The target is the acyl carrier protein/NADH dehydrogenase (ubiquinone) 1 alpha/beta subcomplex 1 from Paraburkholderia caballeronis.

Target sequence: MDAQSQPAPPLPQTVFDIVAMVLRCDAASLSSTTHLFNDLHVDSLNALEILIELEDAFAIEIGTDDAKKMQTLADVVALVTRMRAQPAQ

Starting nanobody, numbered sequentially along the chain: EVQLQASGGGLVQPGGSLRLSCAASGIVSSIRNMSWYRQAPGKQREVVATIYRSGSALYQDSVEGRFTISRDMAKNTVYLQMNSLKPEDTAVYFCNARDIYRPGVEYWGQGTQVTVSS

Predicted complex (target, then binder):
Amino acid sequence: MDAQSQPAPPLPQTVFDIVAMVLRCDAASLSSTTHLFNDLHVDSLNALEILIELEDAFAIEIGTDDAKKMQTLADVVALVTRMRAQPAQ
Amino acid sequence: EVQLQASGGGLVQPGGSLRLSCAASGIVSSIRNMSWYRQAPGKQREVVATIYRSGSALYQDSVEGRFTISRDMAKNTVYLQMNSLKPEDTAVYFCNARDIYRPGVEYWGQGTQVTVSS
């Protein structure tokens, strides 16, 4: 087993990597302006999968109201950043 | 560690109901959320519903309004009440738990078959 830890990607890149993993697309093709629904055609299944993976990676809980407000990847990054500052009980 | 035991599957007619159970044992305080997944023949496994420590629940659209995830804290058991079942709900259902302290660490129960057929 590799004893050396690799540095974690920056938060925006981790978000992009997770979205790309769930949607099986190339993370390099994503940008902050990429729209989840208009550009990536995320459906309810993919949306729930993305939420669960983000929550796991960042140890947060994303509420239904906040999830509805996510339109672009910049929105997702901002939401994750905000939720990490307010850990769930 | 955590062990999950899923049960409650069966054969039902369209429009019928089933209740799945997932009993958790071991270090259950390490569980952040518990989920039900399903896998139909020839398809990828997909998340159906998730319940958090807070009691909040999320569902994919295809089951929202028909399925209810809930828990019994005293028994460390999560349930999936499935109503108005359709043939497209036919799948092996798996329960899953994610560790609160170790990202990426998951626990899986054995699958339980749900078959909706007339």

All structures and binding effects described here are computed estimates, and confirming them would take experiments.

## Variant 1: R98V

The mutation R98V, in the binder's CDR3, comes out behind the starting design in the prediction. Arg98 packs against Ile52 and Asp56 on a target helix and forms salt bridges with Glu53 and Asp56. Valine is short and uncharged, and the variant has no reliable docked position. Losing the charge pairing with this acidic patch is a likely cause. The starting sequence remains the working design.

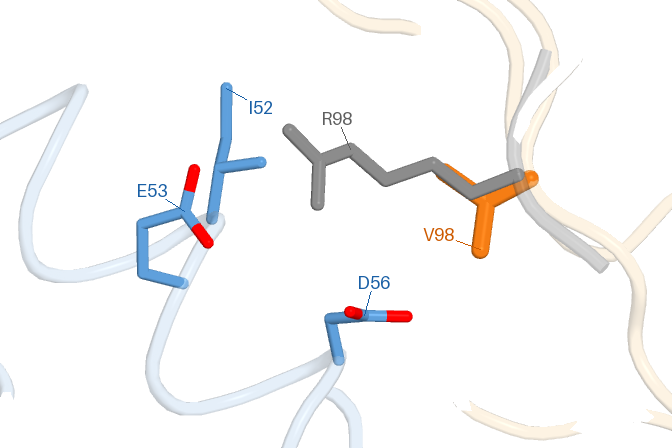
R98V laid onto the earlier design's pose, with the old side chain in gray, the new one in orange and target Ile52, Glu53 and Asp56 in blue. In every panel, a dashed line is a polar contact in that particular model; the text counts only contacts that most of the models share.

## Variant 2: Y52N and R98V

Combining Y52N in CDR2 with R98V also falls behind in the prediction. Binder Tyr52 hydrogen-bonds to target Glu55 and lies against Glu55 and Glu61, contacts that a shorter asparagine might struggle to reach. No dependable complex emerges, but R98V does that alone, so the effect of Y52N is unknown. Neither mutation is kept.

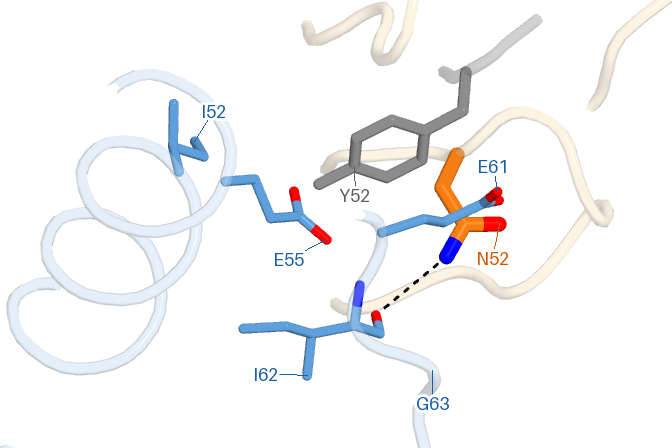
Y52N beside target Ile52, Glu55, Glu61, Ile62 and Gly63.

## Variant 3: L58N and G104E

With L58N in CDR2 and G104E in CDR3, the prediction puts the variant behind the working design. Binder Leu58 makes a hydrophobic contact with target Leu48, and Gly104 forms a backbone hydrogen bond with target Asp56. Asparagine puts a polar group at the greasy contact, while glutamate adds negative charge near an acid. Either could explain why the binding arrangement becomes uncertain, and both are dropped.

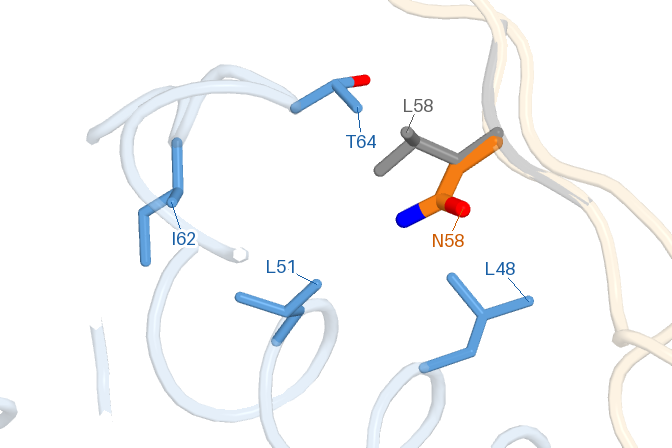
L58N laid onto the earlier design's pose, near target Leu48, Leu51, Ile62 and Thr64.

## Variant 4: R98A

R98A, in CDR3, trails the working design in the prediction. Alanine has neither the charge to pair with target Glu53 and Asp56 nor arginine's reach toward Ile52, and the binder cannot be placed with confidence. Since a small side chain fares poorly too, the trouble with valine is probably the missing arginine more than its branched shape.

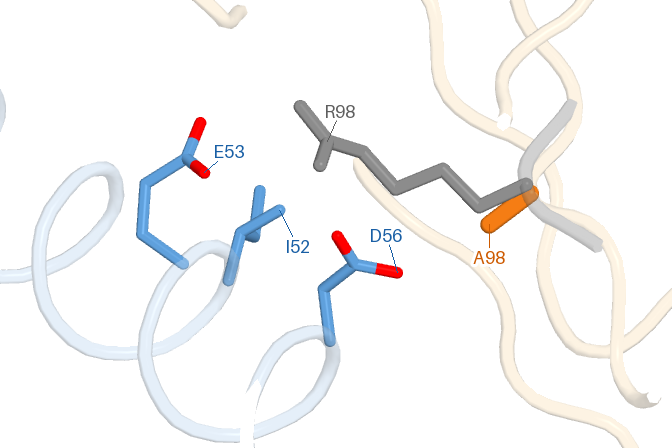
R98A laid onto the earlier design's pose, facing target Ile52, Glu53 and Asp56.

## Variant 5: Y52F

The CDR2 mutation Y52F comes out about level in the prediction. Phenylalanine still rests against target Glu55 and Glu61, but without a hydroxyl it gives up the hydrogen bond to Glu55. Binder Arg98 also stops packing against target Asp56. The tyrosine's hydrogen bond appears to add little, and the working design stays as it is.

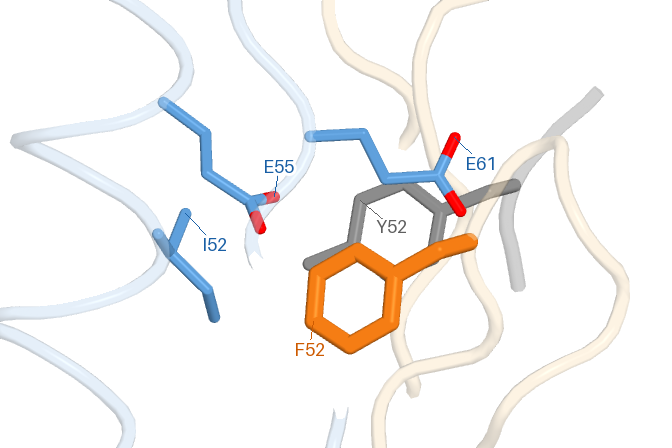
Y52F beside target Ile52, Glu55 and Glu61.

## Variant 6: T50S

T50S, also in CDR2, leaves the prediction essentially unchanged. Binder Thr50 packs against target Ile52, which serine, a methyl group smaller, only grazes. Elsewhere, binder Arg32 comes to rest against target Glu55, while binder Val47 loses contact with target Glu49. These shifts may offset each other, or the methyl may matter little. Thr50 is retained.

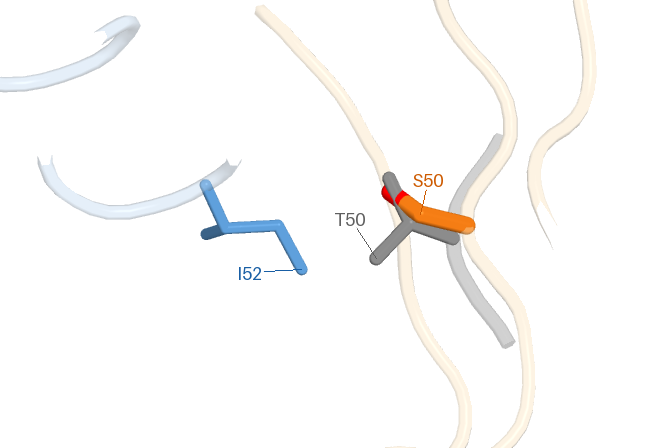
T50S next to target Ile52.

## Variant 7: P103R

Introducing P103R into CDR3 sets the design back in the prediction. Binder Pro103 only brushes target Asp56 and Ala57, yet with arginine there the complex has no well-defined arrangement. Such light contacts do not explain the result. Proline restricts the backbone, so it may shape the loop that carries Arg98 and Gly104. It stays in the working design.

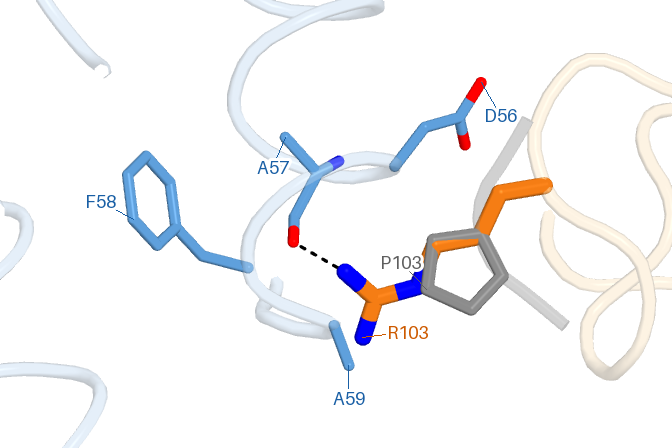
P103R near target Asp56, Ala57, Phe58 and Ala59.

## Variant 8: R98P

The prediction places R98P, another CDR3 mutation, behind the working design. Proline cannot replace the salt bridges to target Glu53 and Asp56, and it may also distort the loop. As with valine and alanine, no trustworthy complex is found, which points to their shared loss of a long, positive side chain.

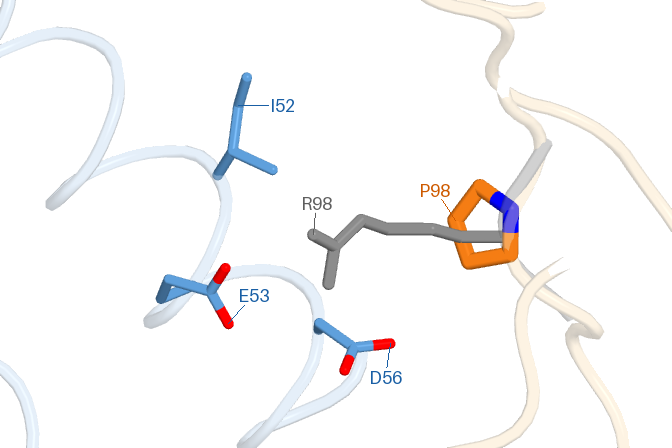
R98P laid onto the earlier design's pose, with target Ile52, Glu53 and Asp56.

## Variant 9: S56R

S56R, in CDR2, ends up behind in the prediction. Binder Ser56 sits at the edge of contact with Glu61 in a target loop. Arginine might seem a natural partner for that acid, but the variant does not settle into a clear binding position. The contacts offer no explanation, though the larger side chain may not fit. Serine is kept.

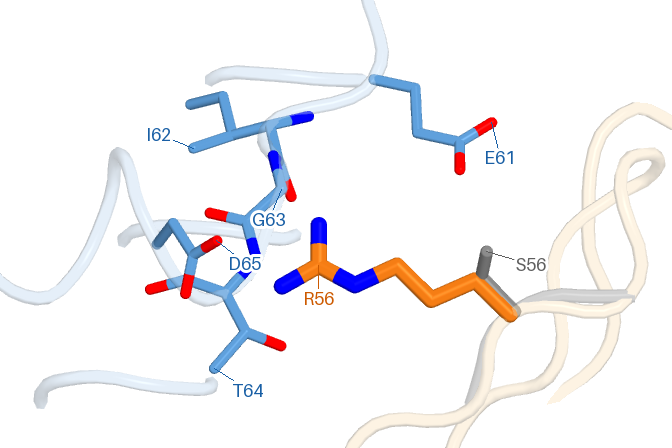
S56R laid onto the earlier design's pose, beside target Glu61, Ile62, Gly63, Thr64 and Asp65.

## Variant 10: E106K

The CDR3 mutation E106K comes out ahead in the prediction. Binder Glu106 has no stable contact with the target, whereas lysine forms a salt bridge with target Glu53, already a partner of binder Arg98. The charge reversal probably helps both by adding this pairing and by removing a negative charge near the acidic helix. This variant becomes the working design.

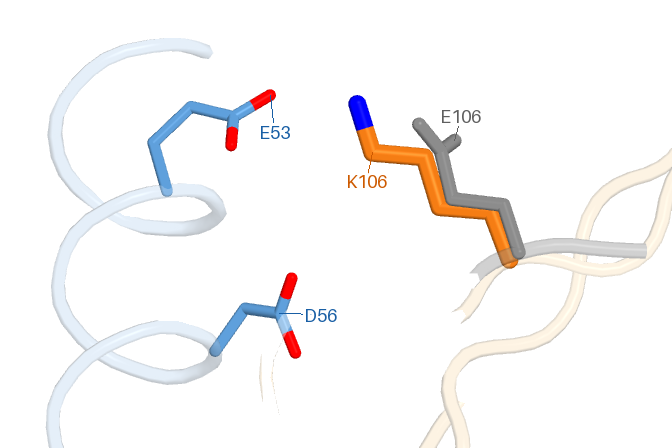
E106K with target Glu53 and Asp56.

## Variant 11: V28T and Y52R

Together, V28T in CDR1 and Y52R in CDR2 move ahead of the new working design in the prediction. Binder position 28 makes no lasting target contact as valine or threonine. At binder position 52, tyrosine's hydrogen bond to target Glu55 gives way to arginine's salt bridges with Glu55 and Glu61. Arginine also packs against Glu61 and hydrogen-bonds to the backbone of target Ile62.

Elsewhere, binder Ser54 gains a hydrogen bond to target Glu61, and binder Gln60 packs against target Leu45. Binder Arg32 loses its packing and salt bridge with target Asp56, and binder Val47 its contact with target Glu49. A positive group between the glutamates is a plausible source of the gain, but neither mutation is tested alone. Both are carried forward.

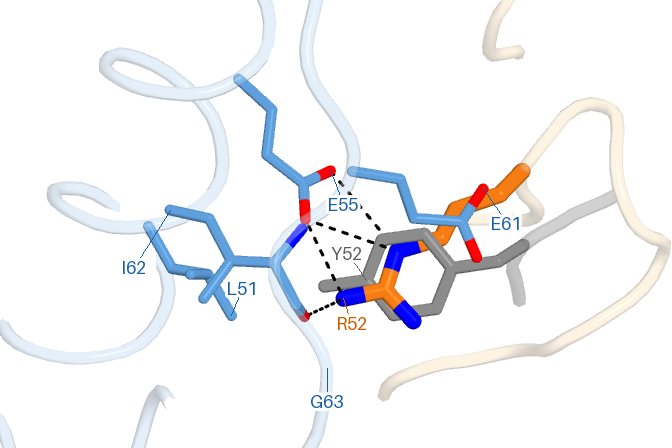
Y52R among target Leu51, Glu55, Glu61, Ile62 and Gly63.

## Variant 12: S56T

With S56T in CDR2, the variant runs roughly even with the working design in the prediction. Threonine, like serine, only skims target Glu61, while binder Val47 regains its contact with target Glu49. Given the earlier result with arginine, this position seems to tolerate a small increase in size better than a long, charged side chain. The mutation is not adopted.

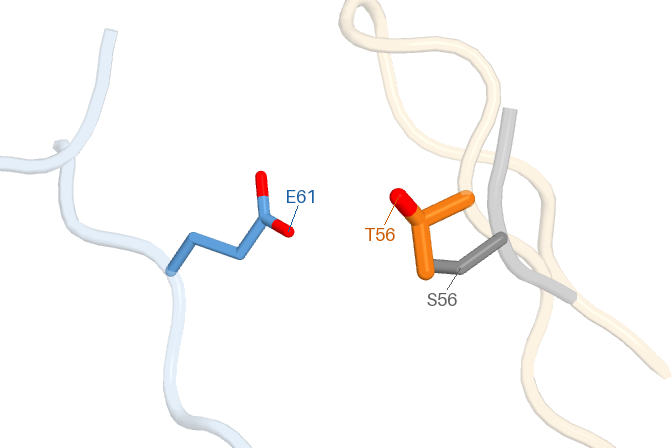
S56T beside target Glu61.

## Variant 13: R98E and G104H

The CDR3 pair R98E and G104H lands behind in the prediction. Binder Glu98 still lies against target Asp56, but the salt bridges to Glu53 and Asp56 are gone and like charges now sit close together. Binder His104 rests against target Ala57, where glycine had only a faint contact with Asp56. Binder Arg32 gains a hydrogen bond to the backbone of target Glu55. Repulsion at position 98 fits the earlier results there, although the histidine may share the blame. Both mutations are discarded.

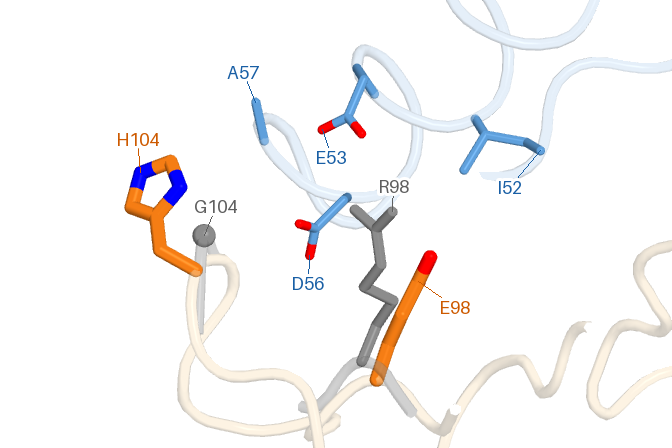
R98E and G104H with target Ile52, Glu53, Asp56 and Ala57.

## Variant 14: G104E

On its own, G104E in CDR3 comes out behind in the prediction. Binder Gly104 lightly touches target Asp56, and glutamate makes no consistent contact at all. The new charge may be unwelcome near the acidic helix, or the loop may need glycine's backbone freedom. The mutation could therefore have contributed to the earlier setback with L58N, though the working design has since changed. Glycine stays.

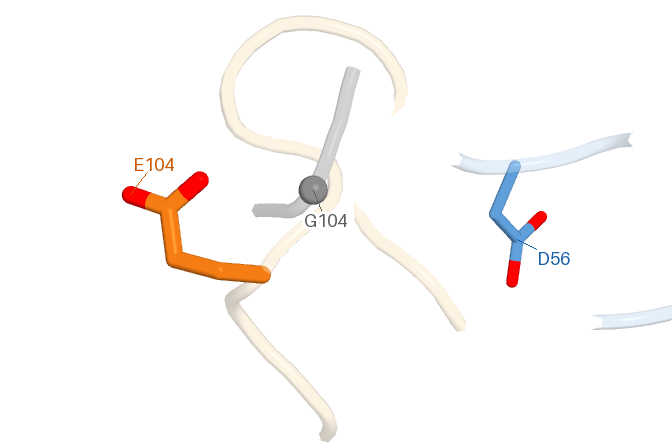
G104E near target Asp56.

## Variant 15: I100E

I100E, in CDR3, pulls ahead in the prediction. Neither isoleucine nor glutamate holds a contact with the target, and the only contact gained is between binder Val47 and target Glu49. That contact also appears with S56T without any benefit, so the contacts leave the improvement unexplained. An indirect effect on the loop is possible. Glu100 joins the working design.

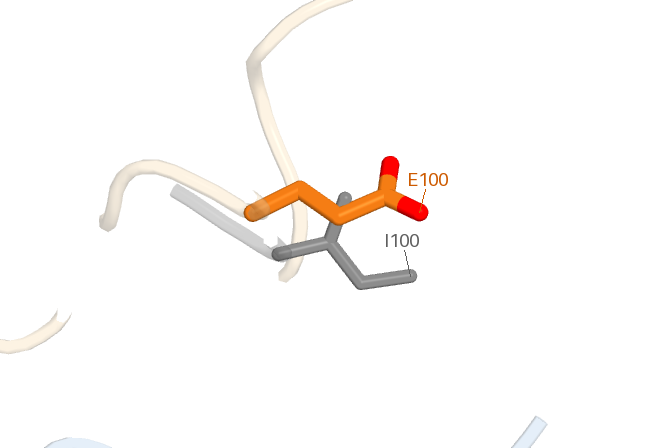
I100E, with no target residue close enough to be drawn.

## Variant 16: R98Q and G104V

Pairing R98Q with G104V in CDR3 leaves the variant behind in the prediction. Binder Gln98 packs against target Asp56 and hydrogen-bonds to its backbone, but cannot form salt bridges with Glu53 or Asp56. Binder Val104 loses glycine's backbone hydrogen bond to Asp56 and makes no stable contact in return. Binder Asn33 gains a hydrogen bond to Asp56, and binder Lys106 packs against it and forms a salt bridge, apparently without making up the loss. The mutations' separate effects are unknown, and neither is kept.

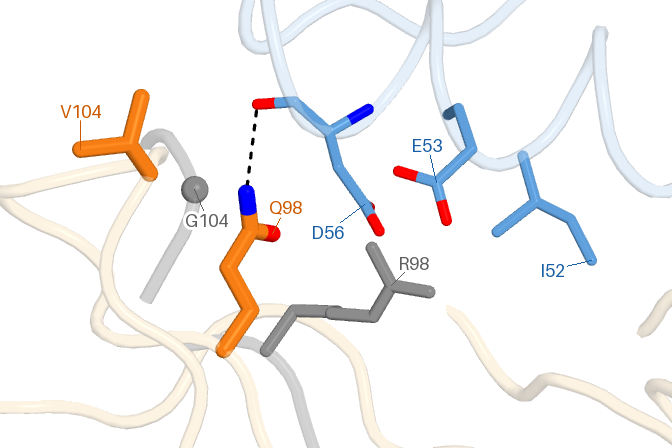
R98Q and G104V with target Ile52, Glu53 and Asp56.

## The final design

The best design overall is variant 15, carrying V28T, Y52R, I100E and E106K. It comes out far ahead of the start in the prediction, and its modelled interface is moderately confident.

Final sequence: EVQLQASGGGLVQPGGSLRLSCAASGITSSIRNMSWYRQAPGKQREVVATIRRSGSALYQDSVEGRFTISRDMAKNTVYLQMNSLKPEDTAVYFCNARDEYRPGVKYWGQGTQVTVSS

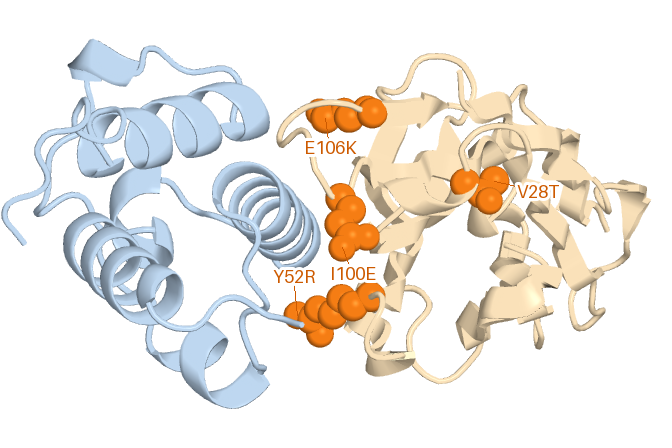
The whole final complex, with the target in pale blue, the binder in pale orange and the side chains that differ from the start as orange spheres.

## What the predictions favor

The predictions favor long, positive side chains placed to meet the target's acids. Binder Arg98 pairs with target Glu53 and Asp56, and every variant that replaces it falls behind. Binder Lys106 adds a pairing with Glu53. Binder Arg52 spans target Glu55 and Glu61, though its benefit is seen only alongside V28T. Small hydroxyl side chains suit the neighboring CDR2 positions, where Ser54 and Ser56 hydrogen-bond to Glu61 in the final model.

The hydrophobic part of the interface is mostly untested. Binder Val47, Thr50 and Leu58 cover target Leu48, Leu51 and Ile52 between them, which suggests keeping nonpolar surface there. Binder framework residues Glu46 and Gln60 lie against target Leu45, while binder Asp61 and Gln44 hydrogen-bond to target Ser44 and Arg24, respectively.

The predictions also favor keeping binder Pro103 and Gly104, and avoiding acids at binder positions 98, 104 and 106. Overall charge is a poor guide: arginine at binder position 56 or 103 comes out behind, while glutamate at position 100, away from the target, comes out ahead.